# Replacements in a nanobody directed at ribosomal protein bL25

The target is the large ribosomal subunit protein bL25 (L25 domain-containing protein) from Eubacteriales.

Target sequence: MIEVKIRDLKKKGRSLRNEGIITGTLKRKDGRIFNIEMNGNNLDTLVNRDGLSLSLSISFEREVINTKITRVQRDVLHHNIINVDLLEK

Starting nanobody, numbered sequentially along the chain: EVKLVESGGGLVQPGGSLRLSCAASGGTIDFQFSGWYRQTPGKQRDLVADILEDGETFYGDSVKGRFTISRDNTKNTVYLQMNSLKPEDTAVYYCARWGYEAVDGDERLKGYWGQGTQVTVSS

The two are predicted to dock like this:
Amino acid sequence: MIEVKIRDLKKKGRSLRNEGIITGTLKRKDGRIFNIEMNGNNLDTLVNRDGLSLSLSISFEREVINTKITRVQRDVLHHNIINVDLLEK
Amino acid sequence: EVKLVESGGGLVQPGGSLRLSCAASGGTIDFQFSGWYRQTPGKQRDLVADILEDGETFYGDSVKGRFTISRDNTKNTVYLQMNSLKPEDTAVYYCARWGYEAVDGDERLKGYWGQGTQVTVSS
Repeated sequence: MIEVKIRDLKKKGRSLRNEGIITGTLKRKDGRIFNIEMNGNNLDTLVNRDGLSLSLSISFEREVINTKITRVQRDVLHHNIINVDLLEK
Repeated sequence: EVKLVESGGGLVQPGGSLRLSCAASGGTIDFQFSGWYRQTPGKQRDLVADILEDGETFYGDSVKGRFTISRDNTKNTVYLQMNSLKPEDTAVYYCARWGYEAVDGDERLKGYWGQGTQVTVSS
């Protein structure tokens, strides 16, 4: 289970990526949409092992949410994940 | 600058139909999510329907089976076909579309909203 929080919009995405943080979005079932951030080490490991079709359980604002990945962006040079879009199932 | 223009609202009798349209203009954005929301006075906006980039759709429980969201990419337009309308469908309907803002490698999802169109279902 990956800890996910609302993104710190005071920092640029490039700065967050330099700290090992993946940015992304979360779309809840009720239509609310959030800009989010998470620690990159855990997500890269899961995706490399299980692929992009995996169901991803996240902890968001003290709630456990089942999600699927709808979009992944990778760094052009290093191929690590830098952005991920999540859809609540 | 991206602008969303809604049309197709109005007054209709119960059981009637309306088709809402939401056209985007003023820029080139690859929208990740597009949808329709509705709001009655004093309440929060509720999701009516949305459509993802890959064409997958989702509907609120109260409209499932009666409403259909669709998209015409050549016109950059999203539609909401509303059939079997009920008085409880009376609301202001808003189009919202969400795309990444292109700023020096800083990707933030931004929501673009229309002004809203009134749908009134009454005898």

All structures, and all gains, losses and neutral effects, are computed estimates rather than measurements.

## CDR3 and the CDR2 contact with target Lys27

The first mutant carries D104W/G105A in CDR3. Binder Asp104 has no stable partner, and the Gly105 backbone hydrogen-bonds to target Arg17. The mutant is predicted to roughly match the parent sequence in binding and is not carried forward. Neither new residue holds a contact, and binder Tyr100 leaves target Thr25. A new backbone hydrogen bond from binder Asp106 to target Arg7 may offset the losses.

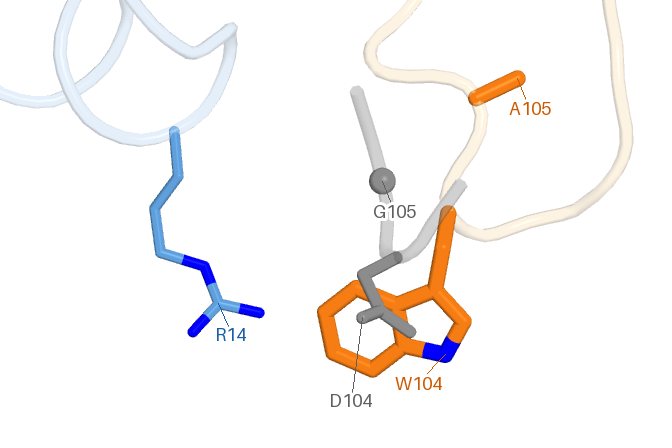
D104W/G105A near target Arg14, with the old binder laid onto the new pose, old side chains in gray, new ones in orange and target residues in blue. Here and below, any dashes link polar atoms that lie close in one sampled model; the text counts only contacts that most of the models share.

D50Q/D104Q removes two binder carboxylates: that of Asp104 and that of CDR2 Asp50, which rests against target Lys27 in a salt bridge. The computed verdict is strongly detrimental. No reliable pose emerges. Gln50 may surrender the charge pair without offering anything in exchange, although the two replacements are not separated.

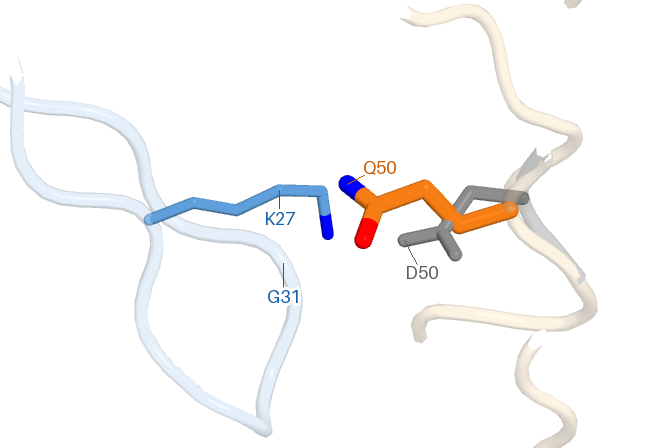
D50Q beside target Lys27 and Gly31, with the mutant laid onto the parent pose.

W98Y changes a CDR3 tryptophan that lies against target Ile33. This replacement weakens predicted binding. The mutant cannot be placed with confidence, but the smaller, more polar tyrosine plausibly covers the isoleucine less well than an indole does.

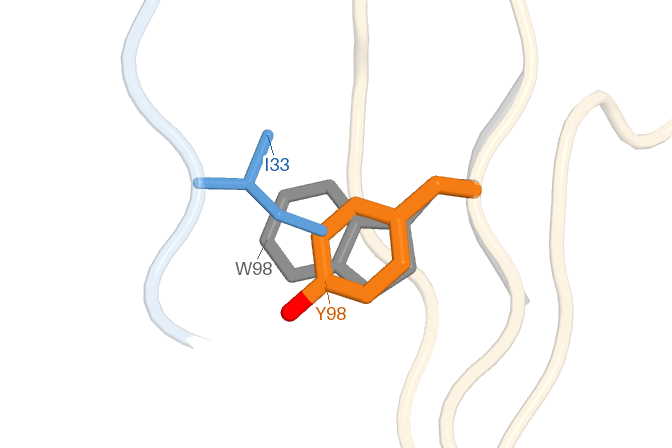
W98Y beside target Ile33.

## CDR3 along the target strands

Y100W/L109F enlarges two CDR3 residues that face target strands. Tyr100 packs against target Thr25, Arg71 and Asp85 and hydrogen-bonds to Asn83 and Asp85, while binder Leu109 touches target Thr25 and bonds through its backbone to Asn35. The mutant is predicted to underperform the parent sequence. Its geometry is uncertain, and loss of the tyrosine hydroxyl is only one possible cause.

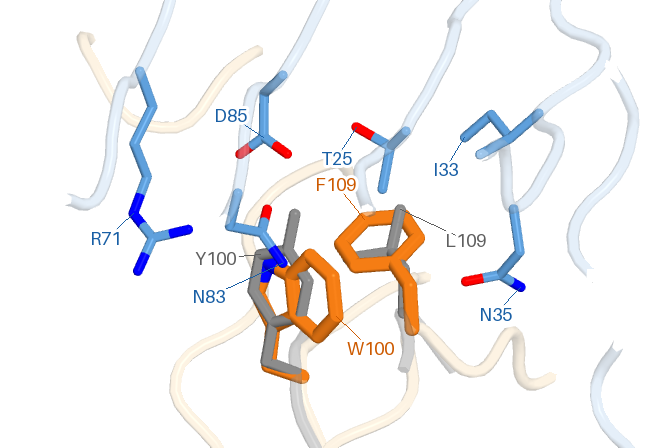
Y100W/L109F among target Thr25, Asn35, Arg71, Asn83 and Asp85.

D106L/L109H changes binder Leu109 together with Asp106, which forms a salt bridge with target Arg7 and a hydrogen bond to the Gly13 backbone. The modelled effect is detrimental, and the complex is poorly defined. Leucine cannot reproduce the aspartate's polar bonds, though the histidine may also contribute.

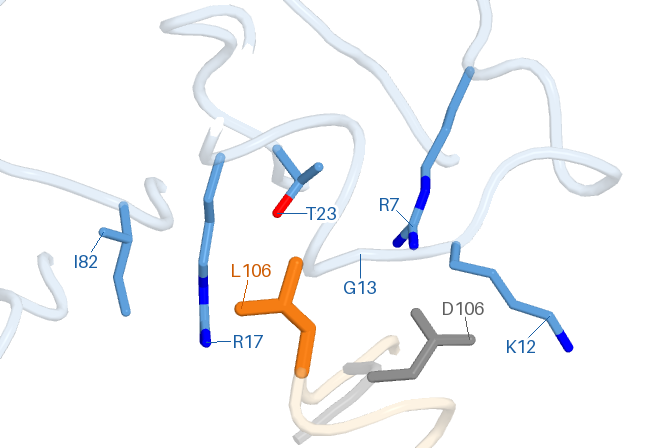
D106L near target Arg7, Lys12, Gly13 and Arg17.

L109P alters only the binder leucine that meets target Thr25 and Asn35. It is expected to weaken binding. No dependable structure results, but proline lacks an amide hydrogen and restricts the backbone, either of which could disturb the bond to target Asn35.

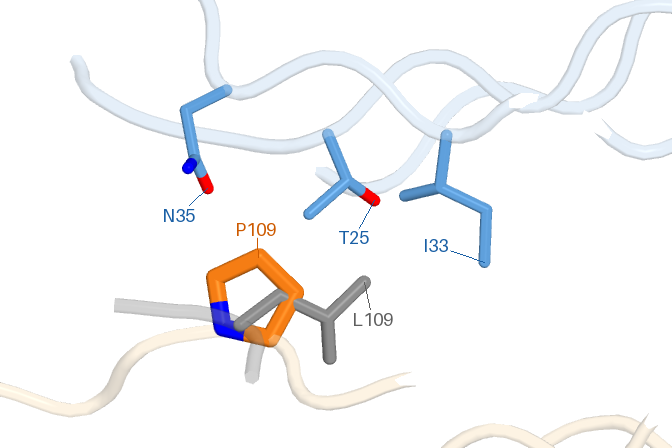
L109P beside target Thr25, Ile33 and Asn35.

Y100R/R108Q replaces binder Tyr100, the partner of target Asn83 and Asp85, and binder Arg108, which touches target Leu9, bonds to its backbone and lies near the like-charged Arg7. The mutant about equals the parent sequence in predicted binding and is not retained. Arg100 forms a salt bridge with target Asp85 but rests against the positive Arg71. Gln108 only grazes target Arg7, Leu9 and Asn35. Gains and losses may cancel, since one repulsion is traded for another.

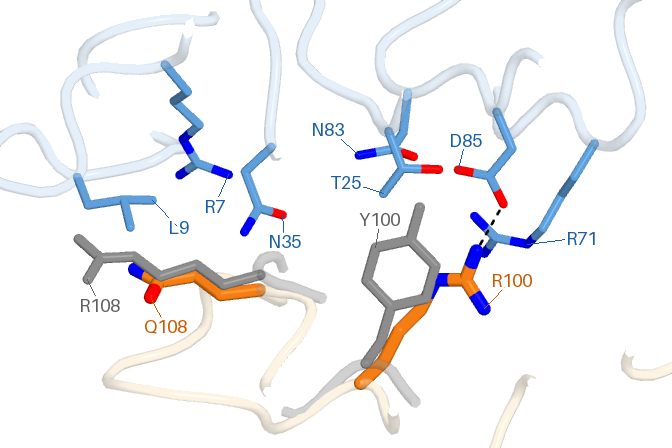
Y100R/R108Q with target Arg7, Leu9, Arg71 and Asp85.

Q32E/Y100T changes the same tyrosine along with CDR1 Gln32, which only brushes target Arg71 and Asp85. The computed verdict is unfavorable, with no trustworthy pose. Threonine is probably too short to reach the tyrosine's partners, and Glu32 may be repelled by target Asp85.

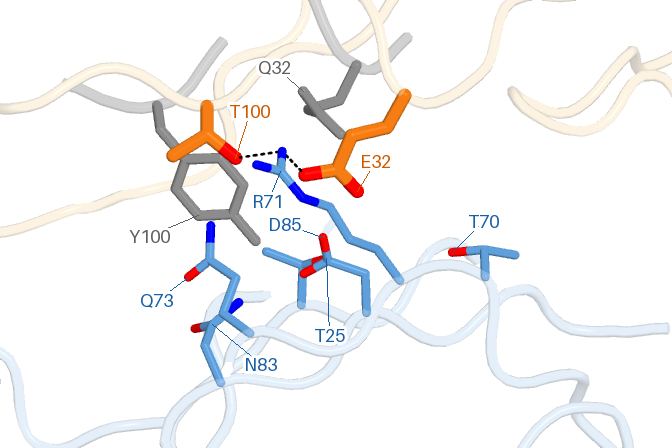
Q32E/Y100T near target Thr25, Arg71, Asn83 and Asp85.

Y100S/E107Q pairs another replacement of Tyr100 with one of binder Glu107, which hydrogen-bonds to target Gln73 and, through its backbone, to Arg7. The pair lowers predicted affinity. The new contacts are unresolved. Serine, like threonine, may fall short of target Asn83 and Asp85, but neither is tested alone.

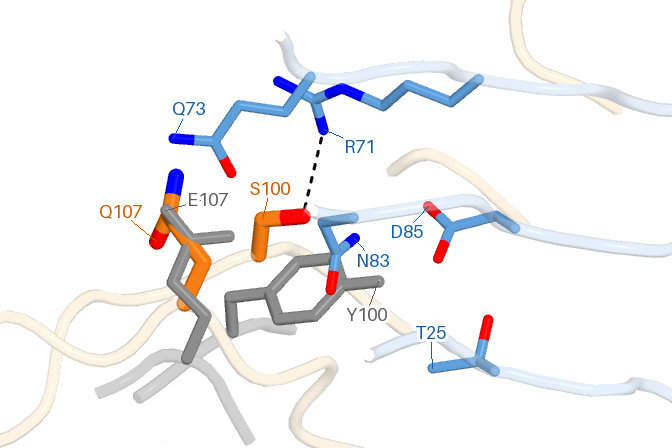
Y100S/E107Q near target Arg71, Gln73, Asn83 and Asp85.

## The surfaces around target Lys27 and Arg7

D50W/D106E changes two salt-bridging binder residues: Asp50, paired with target Lys27, and Asp106, paired with target Arg7. The mutant is predicted to outperform the parent sequence and takes its place. Trp50 spreads over target Lys27, Gly31, Ile33 and Leu87, whereas Glu106 scarcely reaches target Arg7, Lys12 and Gly13.

Elsewhere, binder Leu47 loses its packing with target Asp30, as does binder Tyr100 with target Thr25 and Asp85, and binder Glu53 approaches the like-charged Asp85. Burial of nonpolar surface by the indole probably outweighs these costs.

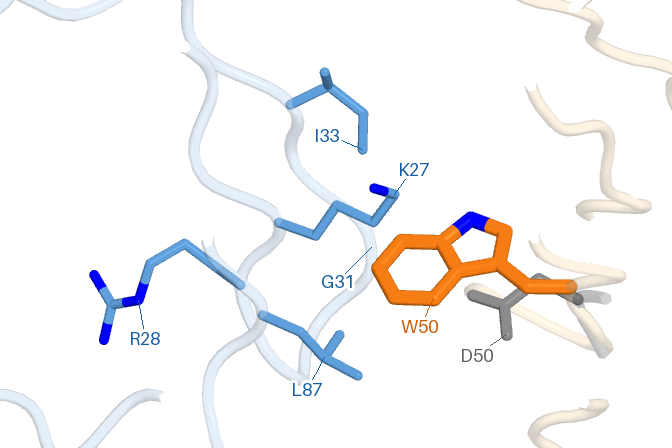
D50W among target Lys27, Gly31, Ile33 and Leu87.

Y100D/L109K puts charges at binder Tyr100, still hydrogen-bonded to target Asn83 and Asp85, and at binder Leu109, still against target Thr25. The predicted effect is severely detrimental, and the binder has no settled placement. Asp100 would face another carboxylate, and Lys109 would lie near target Lys27, so repulsion is plausible at either site.

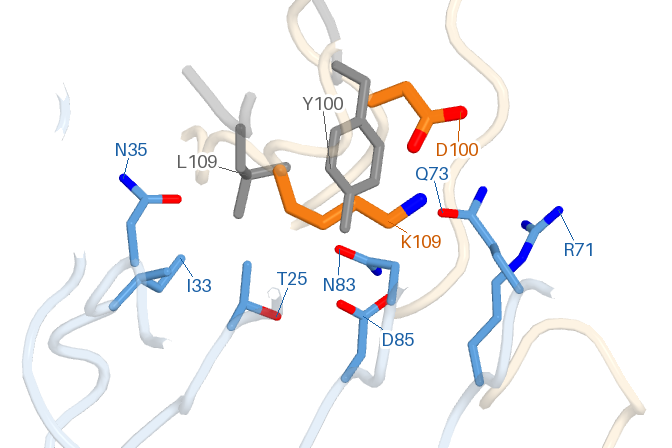
Y100D/L109K with target Thr25, Ile33, Asn35, Asn83 and Asp85.

W50D/R108E restores aspartate where binder Trp50 covers the patch around target Ile33 and Leu87, and reverses the charge of binder Arg108, which touches target Leu9. Together they greatly weaken modelled binding. No credible complex is obtained. Loss of the indole packing is a likely factor, though its share cannot be separated from that of Glu108.

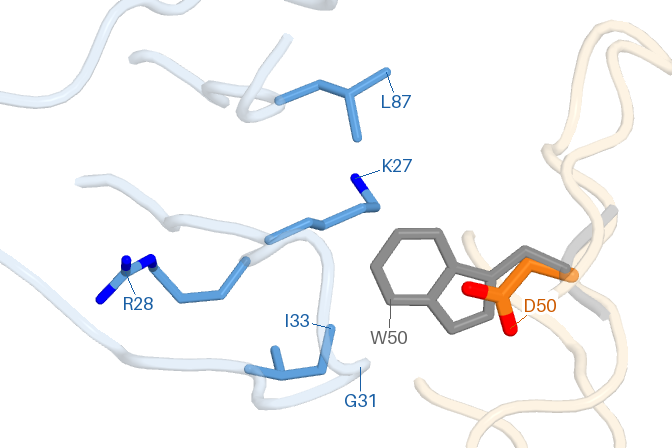
W50D near target Lys27, Gly31, Ile33 and Leu87, with the mutant laid onto the parent pose.

F33L/E106L replaces CDR1 Phe33, which lies against target Lys27 and Ile33, and the loosely engaged binder Glu106. The mutant falls far below the parent sequence in predicted binding. Its pose is uncertain. Leu33 may fill the space less well than a flat ring, and Leu106 may be ill suited to the basic surface near target Arg7.

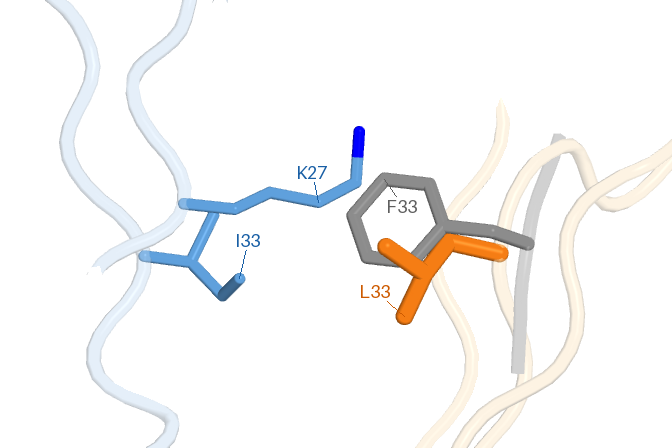
F33L beside target Lys27 and Ile33, with the mutant laid onto the parent pose.

E106D shortens the binder glutamate that skims target Arg7, Lys12 and Gly13, returning it to the starting residue. The computed verdict is beneficial, and the mutant becomes the parent sequence. Asp106 regains the salt bridge to target Arg7 and the bond to the Gly13 backbone, and packs against Lys12. Binder Tyr100 again touches target Thr25, while binder Arg108 is back near target Arg7.

Because the charge is unchanged, the shorter side chain appears to position its carboxylate better. This parent differs from the start only by D50W, so the net predicted gain so far belongs to the tryptophan.

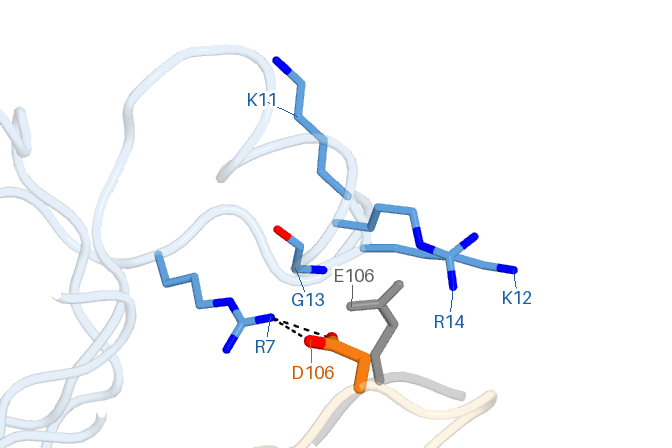
E106D among target Arg7, Lys12 and Gly13.

## Binder position 109 and target Thr25, Lys27 and Ile33

R108Q/L109Y changes adjacent CDR3 residues. Arg108 contacts target Leu9 close to the positive Arg7, and binder Leu109 meets target Thr25 and Asn35. The pair strengthens predicted binding and is carried forward. Tyr109 keeps both of the leucine's contacts, extends onto target Lys27 and Ile33, and hydrogen-bonds to Lys27. Gln108 makes only slight contact with target Leu9.

Binder Gln32 also gains a hydrogen bond to target Lys27, and binder Tyr100 gains one to target Asn83 along with packing against Asp85. Binder Trp50 gives up target Lys27, Gly31 and Ile33 but keeps Leu87. The new network around the lysine is a likely source of the gain, although relief of repulsion at position 108 may help.

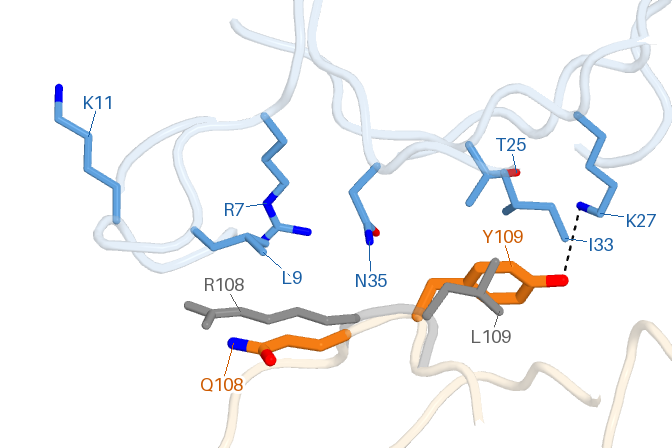
R108Q/L109Y with target Arg7, Leu9, Thr25, Lys27, Ile33 and Asn35.

Y100K/Y109W replaces two binder tyrosines, the first bonded to target Asn83 and Asp85 and the second to target Lys27. The mutant is predicted to bind far less well than the parent sequence. Without a reliable model the cause remains open: a flexible lysine may not reproduce the bonds of Tyr100, and tryptophan is bulkier than Tyr109 and lacks its hydroxyl.

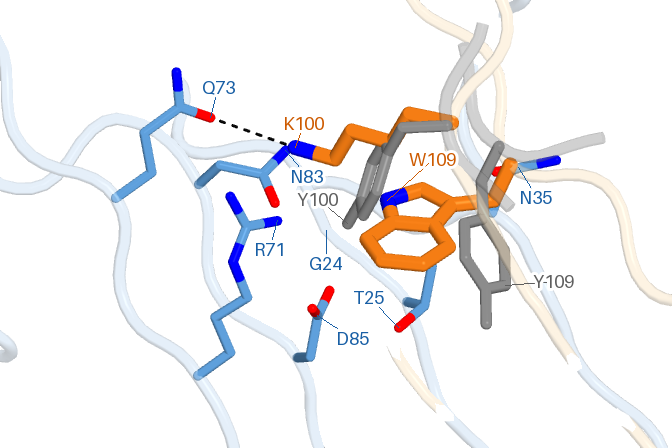
Y100K/Y109W near target Thr25, Asn35, Arg71, Asn83 and Asp85.

Y109S keeps a hydroxyl but removes the binder ring that covers target Thr25, Lys27 and Ile33. The modelled verdict is strongly detrimental, and the bound arrangement is unclear. A hydroxyl alone seems insufficient, presumably because the ring supplies both the packing and the reach to target Lys27.

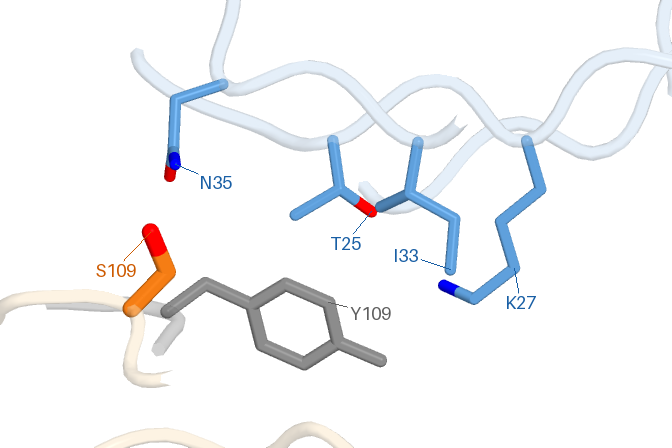
Y109S beside target Thr25, Lys27, Ile33 and Asn35, with the mutant laid onto the parent pose.

F33Y/Y109F adds a hydroxyl to binder Phe33 and removes one from Tyr109, both of which lie against target Lys27 and Ile33. The exchange sharply weakens predicted binding. Tyr33 still touches target Ile33, and Phe109 retains target Thr25, Ile33 and the backbone bond to Asn35. However, both lose target Lys27, as does binder Gln32. Disengagement from this lysine probably explains the decline, though either replacement could be responsible.

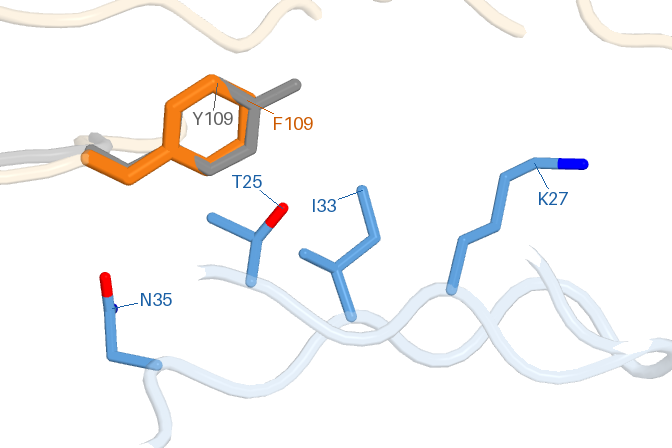
Y109F beside target Thr25, Lys27, Ile33 and Asn35.

## The whole interface

The best design of the series carries D50W/R108Q/L109Y. It is predicted to bind far better than the starting nanobody, and its interface is modelled with moderate confidence.

Final sequence: EVKLVESGGGLVQPGGSLRLSCAASGGTIDFQFSGWYRQTPGKQRDLVAWILEDGETFYGDSVKGRFTISRDNTKNTVYLQMNSLKPEDTAVYYCARWGYEAVDGDEQYKGYWGQGTQVTVSS

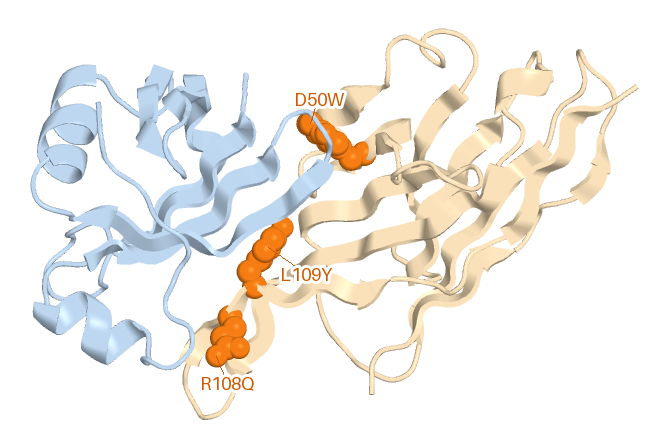
The final complex, with the target in pale blue, the binder in pale orange and the side chains changed by D50W/R108Q/L109Y as orange spheres.

The predictions favor a binder that covers target Thr25, Lys27, Ile33 and Leu87 with aromatic side chains and offers hydrogen bonds to the lysine. On the binder, this means tyrosine at 109 with its backbone free to meet target Asn35, and tryptophan at 50 and 98, supported by Phe33 and Gln32. At position 50, a large nonpolar ring is preferred even to a salt-bridging aspartate.

Around this patch, the predictions favor aspartate over glutamate at binder position 106, facing target Arg7 and Gly13. Position 100 appears to need a long side chain that can bond to target Asp85: tyrosine serves, and arginine is tolerated alongside R108Q. Position 108 need not be positive. The model also retains binder Tyr37 and Leu47 against target Gly31 and a salt bridge from binder Glu56 to target Lys68, although these positions are untested.

The replacements most clearly disfavored are proline or serine at binder position 109, tyrosine at 98 and glutamate at 106. Small or acidic residues at 100, leucine at 106, changes to Phe33 and loss of the Tyr109 hydroxyl also accompany weaker predicted binding, but that evidence comes only from double mutants.